# Fitting a nanobody to an MmcQ/YjbR family protein

The site on this MmcQ/YjbR family DNA-binding protein from Leeia posed a problem of mixed chemistry. Aromatic rings and leucines lay among lysines and arginines, so a binder had to cover nonpolar surface while accommodating nearby charges.

Target sequence: MNIHRLLAHCRTLPGVQEDVKWGNAHCCMVAEKLFAIIRLDERGQPQAAMSIKVDSHRFLELSDLPGIQPAPYLARNHWLLLEADCVLPDEEVEALISRSWHLIASRLPKRQRETLGLA

Starting nanobody (VHH): QVQLVESGGGVVQAGGSLRLSCAASGSISSNNVMAWYRQAPGNVRRLVAAIGSDGSETNYEDSVRGRFTISRDNAENTVSLQMNSLKPEDTAIYYCNVMDQDDDGPRFLPSWGQGTQVTVSS

The predicted pose of the binder on its target:
Amino acid sequence: MNIHRLLAHCRTLPGVQEDVKWGNAHCCMVAEKLFAIIRLDERGQPQAAMSIKVDSHRFLELSDLPGIQPAPYLARNHWLLLEADCVLPDEEVEALISRSWHLIASRLPKRQRETLGLA
Amino acid sequence: QVQLVESGGGVVQAGGSLRLSCAASGSISSNNVMAWYRQAPGNVRRLVAAIGSDGSETNYEDSVRGRFTISRDNAENTVSLQMNSLKPEDTAIYYCNVMDQDDDGPRFLPSWGQGTQVTVSS
Repeated sequence: MNIHRLLAHCRTLPGVQEDVKWGNAHCCMVAEKLFAIIRLDERGQPQAAMSIKVDSHRFLELSDLPGIQPAPYLARNHWLLLEADCVLPDEEVEALISRSWHLIASRLPKRQRETLGLA
Repeated sequence: QVQLVESGGGVVQAGGSLRLSCAASGSISSNNVMAWYRQAPGNVRRLVAAIGSDGSETNYEDSVRGRFTISRDNAENTVSLQMNSLKPEDTAIYYCNVMDQDDDGPRFLPSWGQGTQVTVSS
């Protein structure tokens, strides 16, 4: 899993904002709502550990894959943690990141959705 | 609005113990993560320990594992940090915070409390 490639993909999504929260979490957000969280090491560098929101009906099937597990504390909202040994190719993880963005953005108020190019 | 009030800090000798408490009031969902952070002079605020809403998921920074214990009381919306075997390097201002969650996912609260000073003398 190439975390720098996956971060670059996050930056291609409409309206993306980035911030470091509470010292160890690199947050990717749209309209101040999180769609991806990357763990940082002691030097503030990204680790191969990313949490994203997935569709509720895919949560169990994906969580059973090697290198994927329910995200700590966040499983009730169908967030998964993908780690370095994640079996999915980076192309599929990029698609999941885009889906996470869409799941978050589609619930925004209409005005914000229109700004992002959503119906 | 969420208000956070930390208490229980003080001055203790190395090897001593303190118990910190934090009361969270205001509009917080039942599905949240409560955490303790600390900030030593000249450093950034860093996570010390975190605890999930049902108390079963806990996480500790390596330097405090086995010495500190995080616990929570959901009826009172309080989180506590039992600090044993204190060392001078534990000297810091200690803050609590809450990572709330809604149907979309996690939400970091924008504000911090005033914190509580812990000073460990050698």

All structures and outcomes here were computed, and none came from a binding experiment. Numbering runs sequentially along each chain, without an antibody scheme.

At the outset, the binder's Y37, N97, M99, F108 and W112 surrounded target W22. Its CDR3 also covered target L34, L74 and W79 and offered aspartates to target K33 and R107. Each candidate was made from, and compared with, the working design, the best one up to that point.

## D54->N

Binder D54, in CDR2, only grazed target R76. With D54->N, the candidate was about as likely to bind, by the model, and was not kept. The asparagine found no lasting partner, suggesting that the charge here had contributed little.

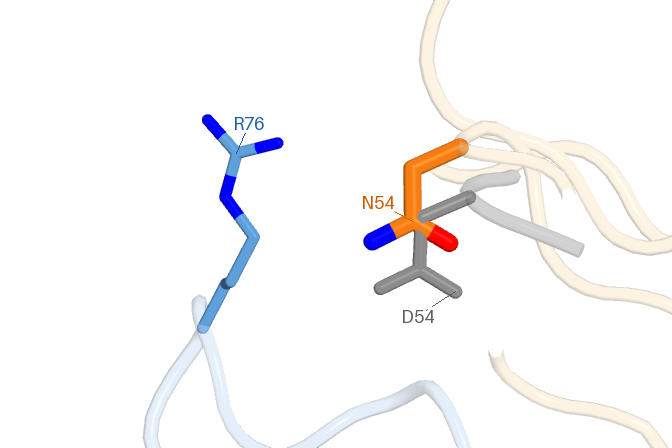
D54->N near target R76, with the old side chain in gray, the new one in orange and the target in blue. In every panel, a dashed line is a polar contact in that particular model; the text goes by what most predictions agree on, which may be fewer bonds.

## P106->M

In CDR3, binder P106 rested against target L34, L74 and W79. The mutation P106->M was predicted to destabilize the complex and was dropped. Methionine kept those neighbors, and its backbone hydrogen-bonded to that of L34, but binder D103 and D104 lost salt bridges to target R107 and K33, respectively. The long side chain may have displaced the loop.

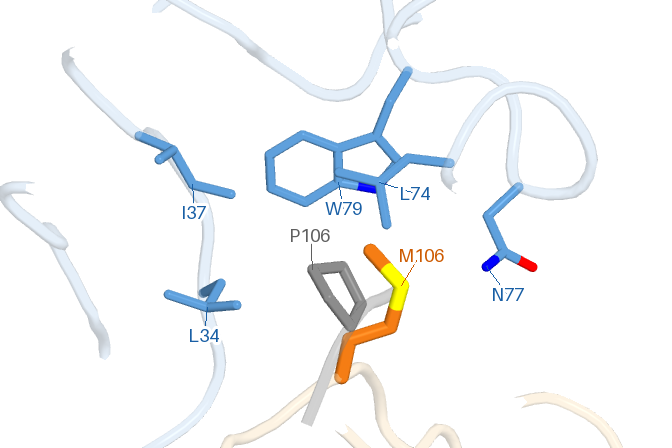
P106->M among target L34, L74 and W79.

## Q101->I

Binder Q101, also in CDR3, lay against target L74 and hydrogen-bonded to the backbone of target Y73. By the model, Q101->I made the candidate more likely to bind, and it became the working design. Isoleucine kept only the L74 contact, while binder D103 and D104 gave up some polar interactions. A nonpolar partner for that leucine apparently outweighed the losses.

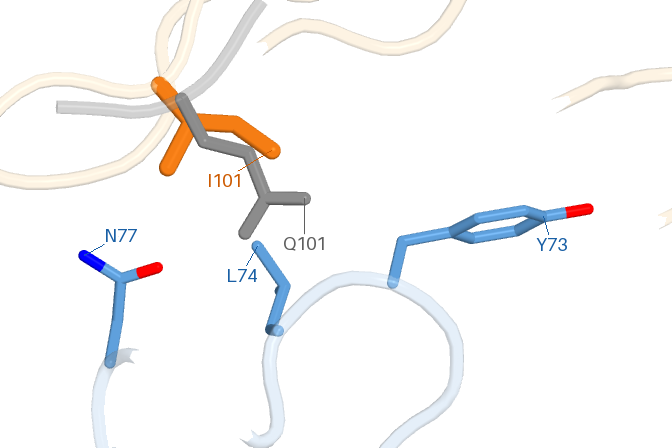
Q101->I beside target Y73, L74 and N77.

## P106->L and F108->I

These mutations replaced the binder's proline at target L34, L74 and W79, and its CDR3 phenylalanine at target K21, W22, C27 and L34. Together they were predicted to destabilize the complex, and neither was kept. L106 retained the proline's neighbors and added the backbone bond to L34, but I108 no longer reached C27. Either excess length at 106 or the missing ring could have been responsible.

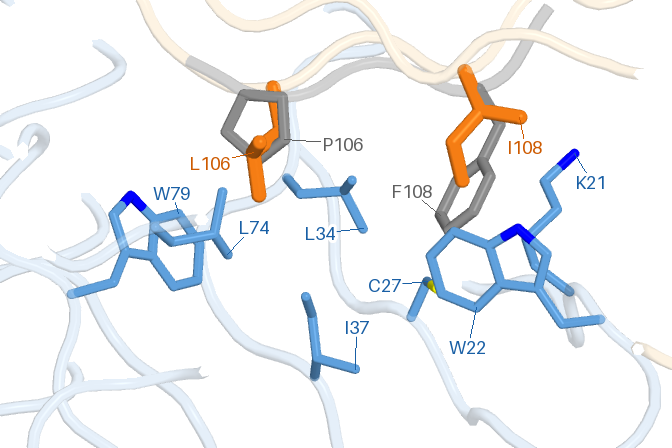
P106->L and F108->I with target K21, W22, C27, L34, L74 and W79.

## N31->I and E57->V

Binder N31, in CDR1, brushed target N77, while E57, in CDR2, touched target P72 and Y73 and hydrogen-bonded to the Y73 backbone. Predicted stability hardly changed, so the working design stood. I31 had no persistent contact and V57 scarcely reached Y73. New interactions, from binder A50 to Y73 and binder R46 to target E42, may have compensated.

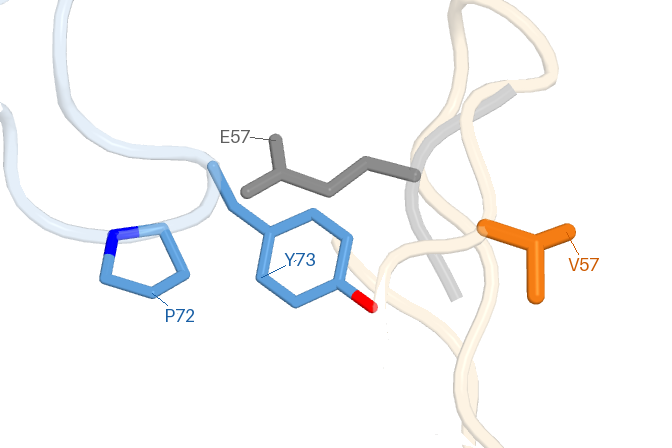
E57->V next to target P72 and Y73.

## E57->W

Here binder E57 alone was changed, at its contact with target P72 and Y73. The candidate was much less likely to bind, by the model, and was discarded. Tryptophan touched Y73 but lost P72 and the hydrogen bond. Since the valine candidate had tolerated those same losses, the bulk of the ring was the likelier problem.

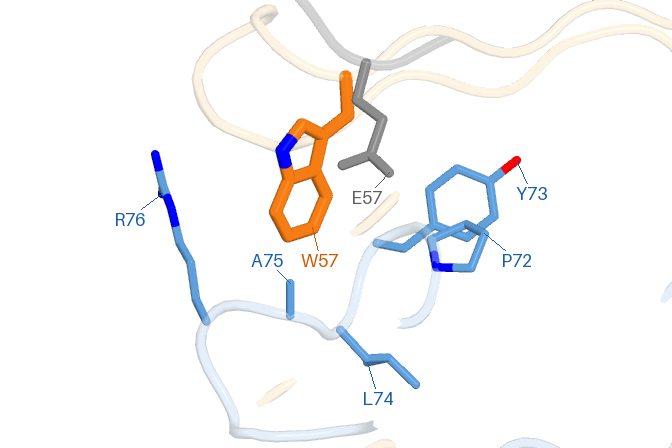
E57->W alongside target P72, Y73 and R76.

## D103->N and D104->V

In the binder's CDR3, D103 made glancing contact with target R107, and D104 formed a salt bridge to it. Replacing both was predicted to destabilize the complex severely, and the pair was rejected. The nanobody settled differently: V104 lay among target K21, W22, M29 and E32 through L34, while binder P106 left its hydrophobic patch. The salt bridge may have held the loop in register, though neither mutation was tested alone.

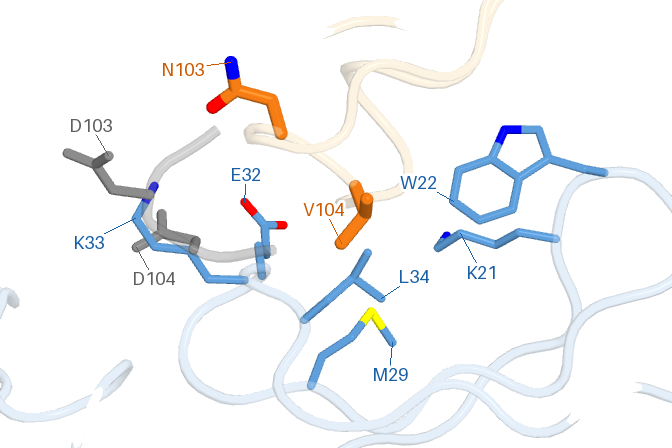
D103->N and D104->V near target K21, W22, E32, K33 and L34, with the old binder laid onto the new pose.

## M99->L and P106->V

Binder M99, in CDR3, leaned on target W22, and P106 still covered target L34, L74 and W79. This pair was predicted to stabilize the complex and became the working design. Both new residues kept those partners, V106 made the backbone bond to L34, and binder D104 gained a backbone hydrogen bond with target K33.

Unlike proline, valine has a backbone NH to donate. So did methionine and leucine at 106, so valine's compactness plausibly mattered too, although L99 may have supplied some or all of the gain.

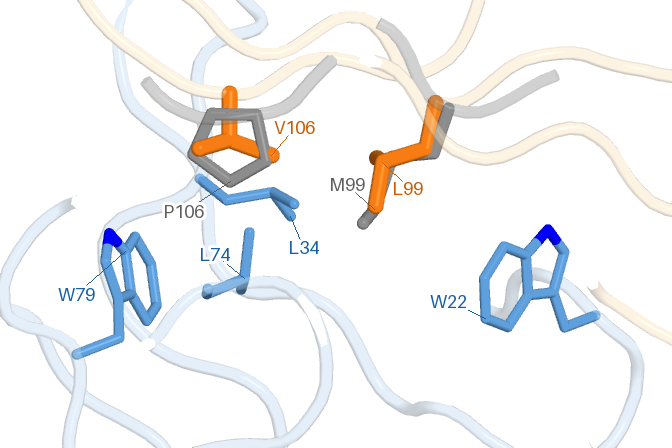
M99->L and P106->V against target W22, L34, L74 and W79.

## V33->S and F108->Y

Binder V33, in CDR1, touched both W22 and Y73 of the target, and F108 sat against target K21, W22, C27 and L34. By the model, this candidate was far less likely to bind, and it was set aside. Y108 preserved the ring's contacts, but S33 lost W22, as did the backbone hydrogen bond from binder L47. Poorer enclosure of the tryptophan was one possible cause, and an awkwardly placed tyrosine hydroxyl another.

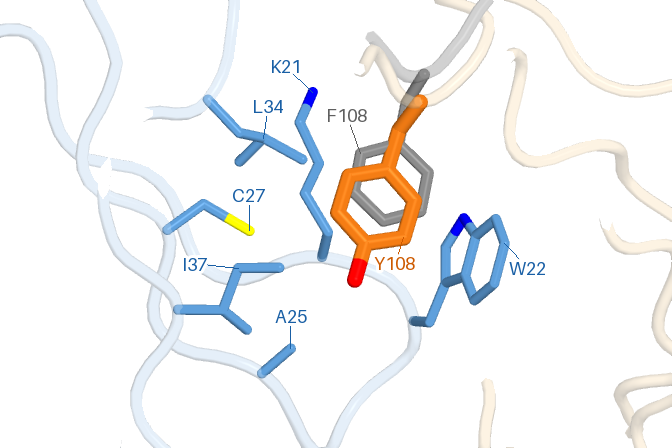
F108->Y with target K21, W22, C27 and L34.

## D103->L and F108->L

Binder D103 now had a backbone hydrogen bond with target R107, while F108 spanned target K21, W22, C27 and L34. A large predicted destabilization followed, and the working design was retained. L103 kept the hydrogen bond, but L108 lost C27 and L34, and binder V33 parted from W22. This pointed toward the missing ring, without excluding a cost from the lost charge.

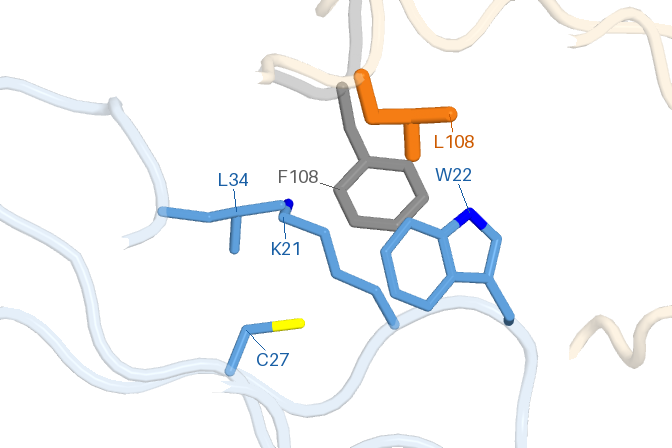
F108->L facing target K21, W22, C27 and L34.

## D54->I and I101->T

Binder D54 was at the fringe of target R76, and I101 lay against target L74. The double mutant was less likely to bind, by the model, and went no further. I54 made fuller contact with R76, while T101 kept L74 and added a backbone hydrogen bond with target N77. Threonine may have covered the leucine less well, though the effect of I54 could not be separated.

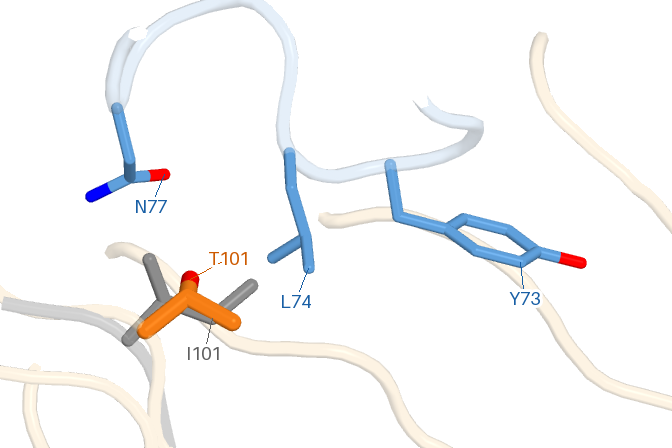
I101->T beside target Y73, L74 and N77.

## D102->K

Binder D102, in CDR3, only skimmed target N77. Reversing its charge left predicted stability about the same, and the mutation was not adopted. Lysine was equally peripheral, and binder D104 switched its salt bridge from target R107 to target K33, perhaps an even trade.

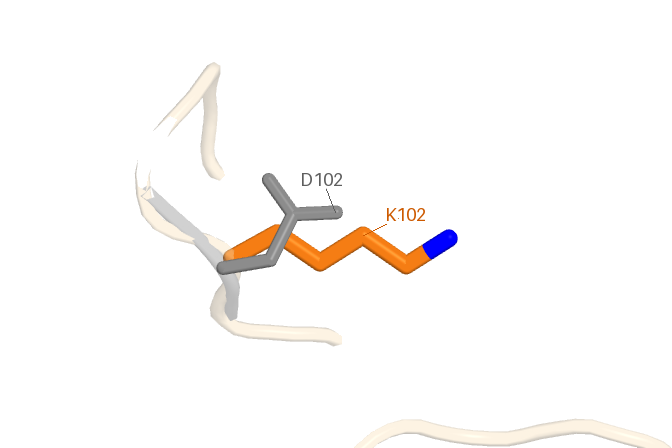
D102->K, with no target residue close enough to be drawn.

## V33->M and A35->M

Both of these binder CDR1 residues touched target W22, and V33 also met target Y73. The two methionines were predicted to destabilize the complex greatly and were not carried forward. They kept the original partners, but binder L47 lost both its packing and its backbone bond with W22. The added volume probably crowded the tryptophan's berth.

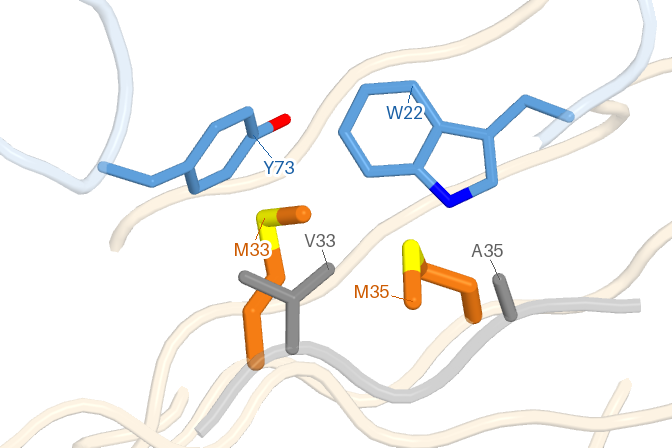
V33->M and A35->M at target W22 and Y73.

## D100->L

Binder D100, though in CDR3, had no consistent partner on the target. By the model, D100->L left the candidate neither clearly more nor less likely to bind, and the working design stayed. Leucine found no partner either, which presumably explained the indifference.

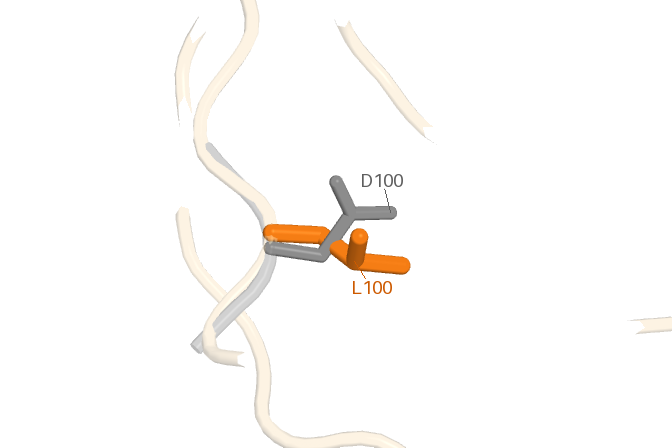
D100->L, with no target residue near enough to be shown.

## V33->Y and L99->M

Binder V33 bridged target W22 and Y73, and L99 adjoined W22. With both replaced, the model made binding much less likely, and the candidate was dropped. Y33 touched only Y73, M99 touched both rings, and binder N31 and E57 lost hydrogen bonds to target N77 and Y73. Methionine had served at 99 earlier, making the oversized tyrosine the stronger suspect.

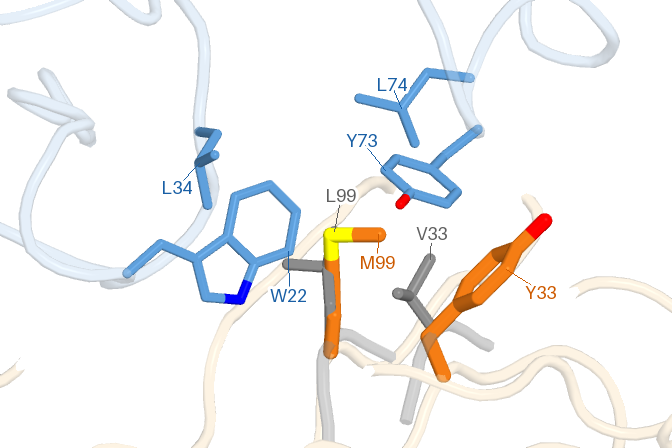
V33->Y and L99->M among target W22, L34, Y73 and L74.

## V33->S

This time binder V33, between target W22 and Y73, was mutated alone. The complex was predicted to be sharply destabilized, and the mutation was not kept. Serine held on to Y73, but both it and binder L47 lost their packing against W22, suggesting that valine's methyl groups helped seat that ring. V33->S was thus enough to account for the earlier result with F108->Y, leaving that tyrosine's own effect unknown.

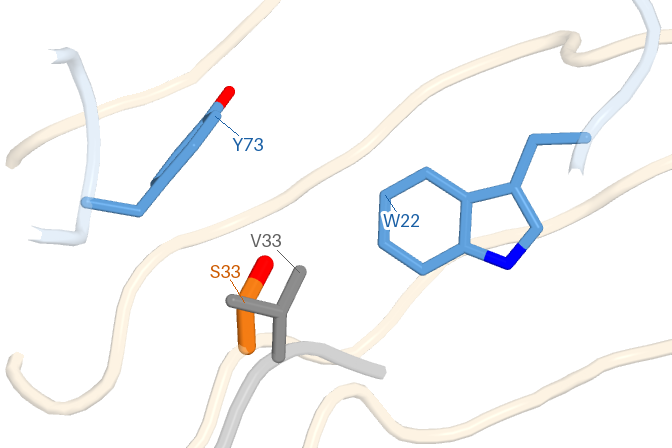
V33->S with target W22 and Y73.

## Q101->I, M99->L and P106->V together

The best design carried these three mutations. By the model it was far more likely to bind than the starting nanobody, although its predicted interface was only moderately confident.

Final sequence: QVQLVESGGGVVQAGGSLRLSCAASGSISSNNVMAWYRQAPGNVRRLVAAIGSDGSETNYEDSVRGRFTISRDNAENTVSLQMNSLKPEDTAIYYCNVLDIDDDGVRFLPSWGQGTQVTVSS

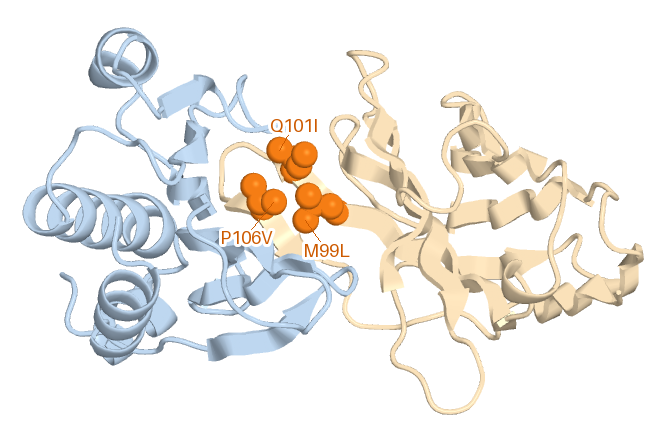
The whole final complex, with the target in pale blue, the binder in pale orange and the side chains that differ from the start as orange spheres.

The predictions favored a closely fitted nonpolar enclosure for target W22, built from binder V33, A35, Y37, L47, L99 and F108. Position 33 was particularly demanding, since every candidate with a smaller or larger residue there fared much worse. At 108, a ring reaching target C27 and L34 appeared preferable to an aliphatic side chain, though it was never changed alone.

On the target's L34, L74 and W79 patch, the model favored branched hydrophobic residues: isoleucine at binder 101, and a compact valine at 106 with its backbone free to pair with L34. An acid at binder 104, within reach of target R107 or K33, seemed worth preserving, whereas the charges at binder 54, 100 and 102 mattered little individually. The predictions argued against long side chains at 106, tryptophan at 57, neutralizing 103 and 104 together, and crowding target W22.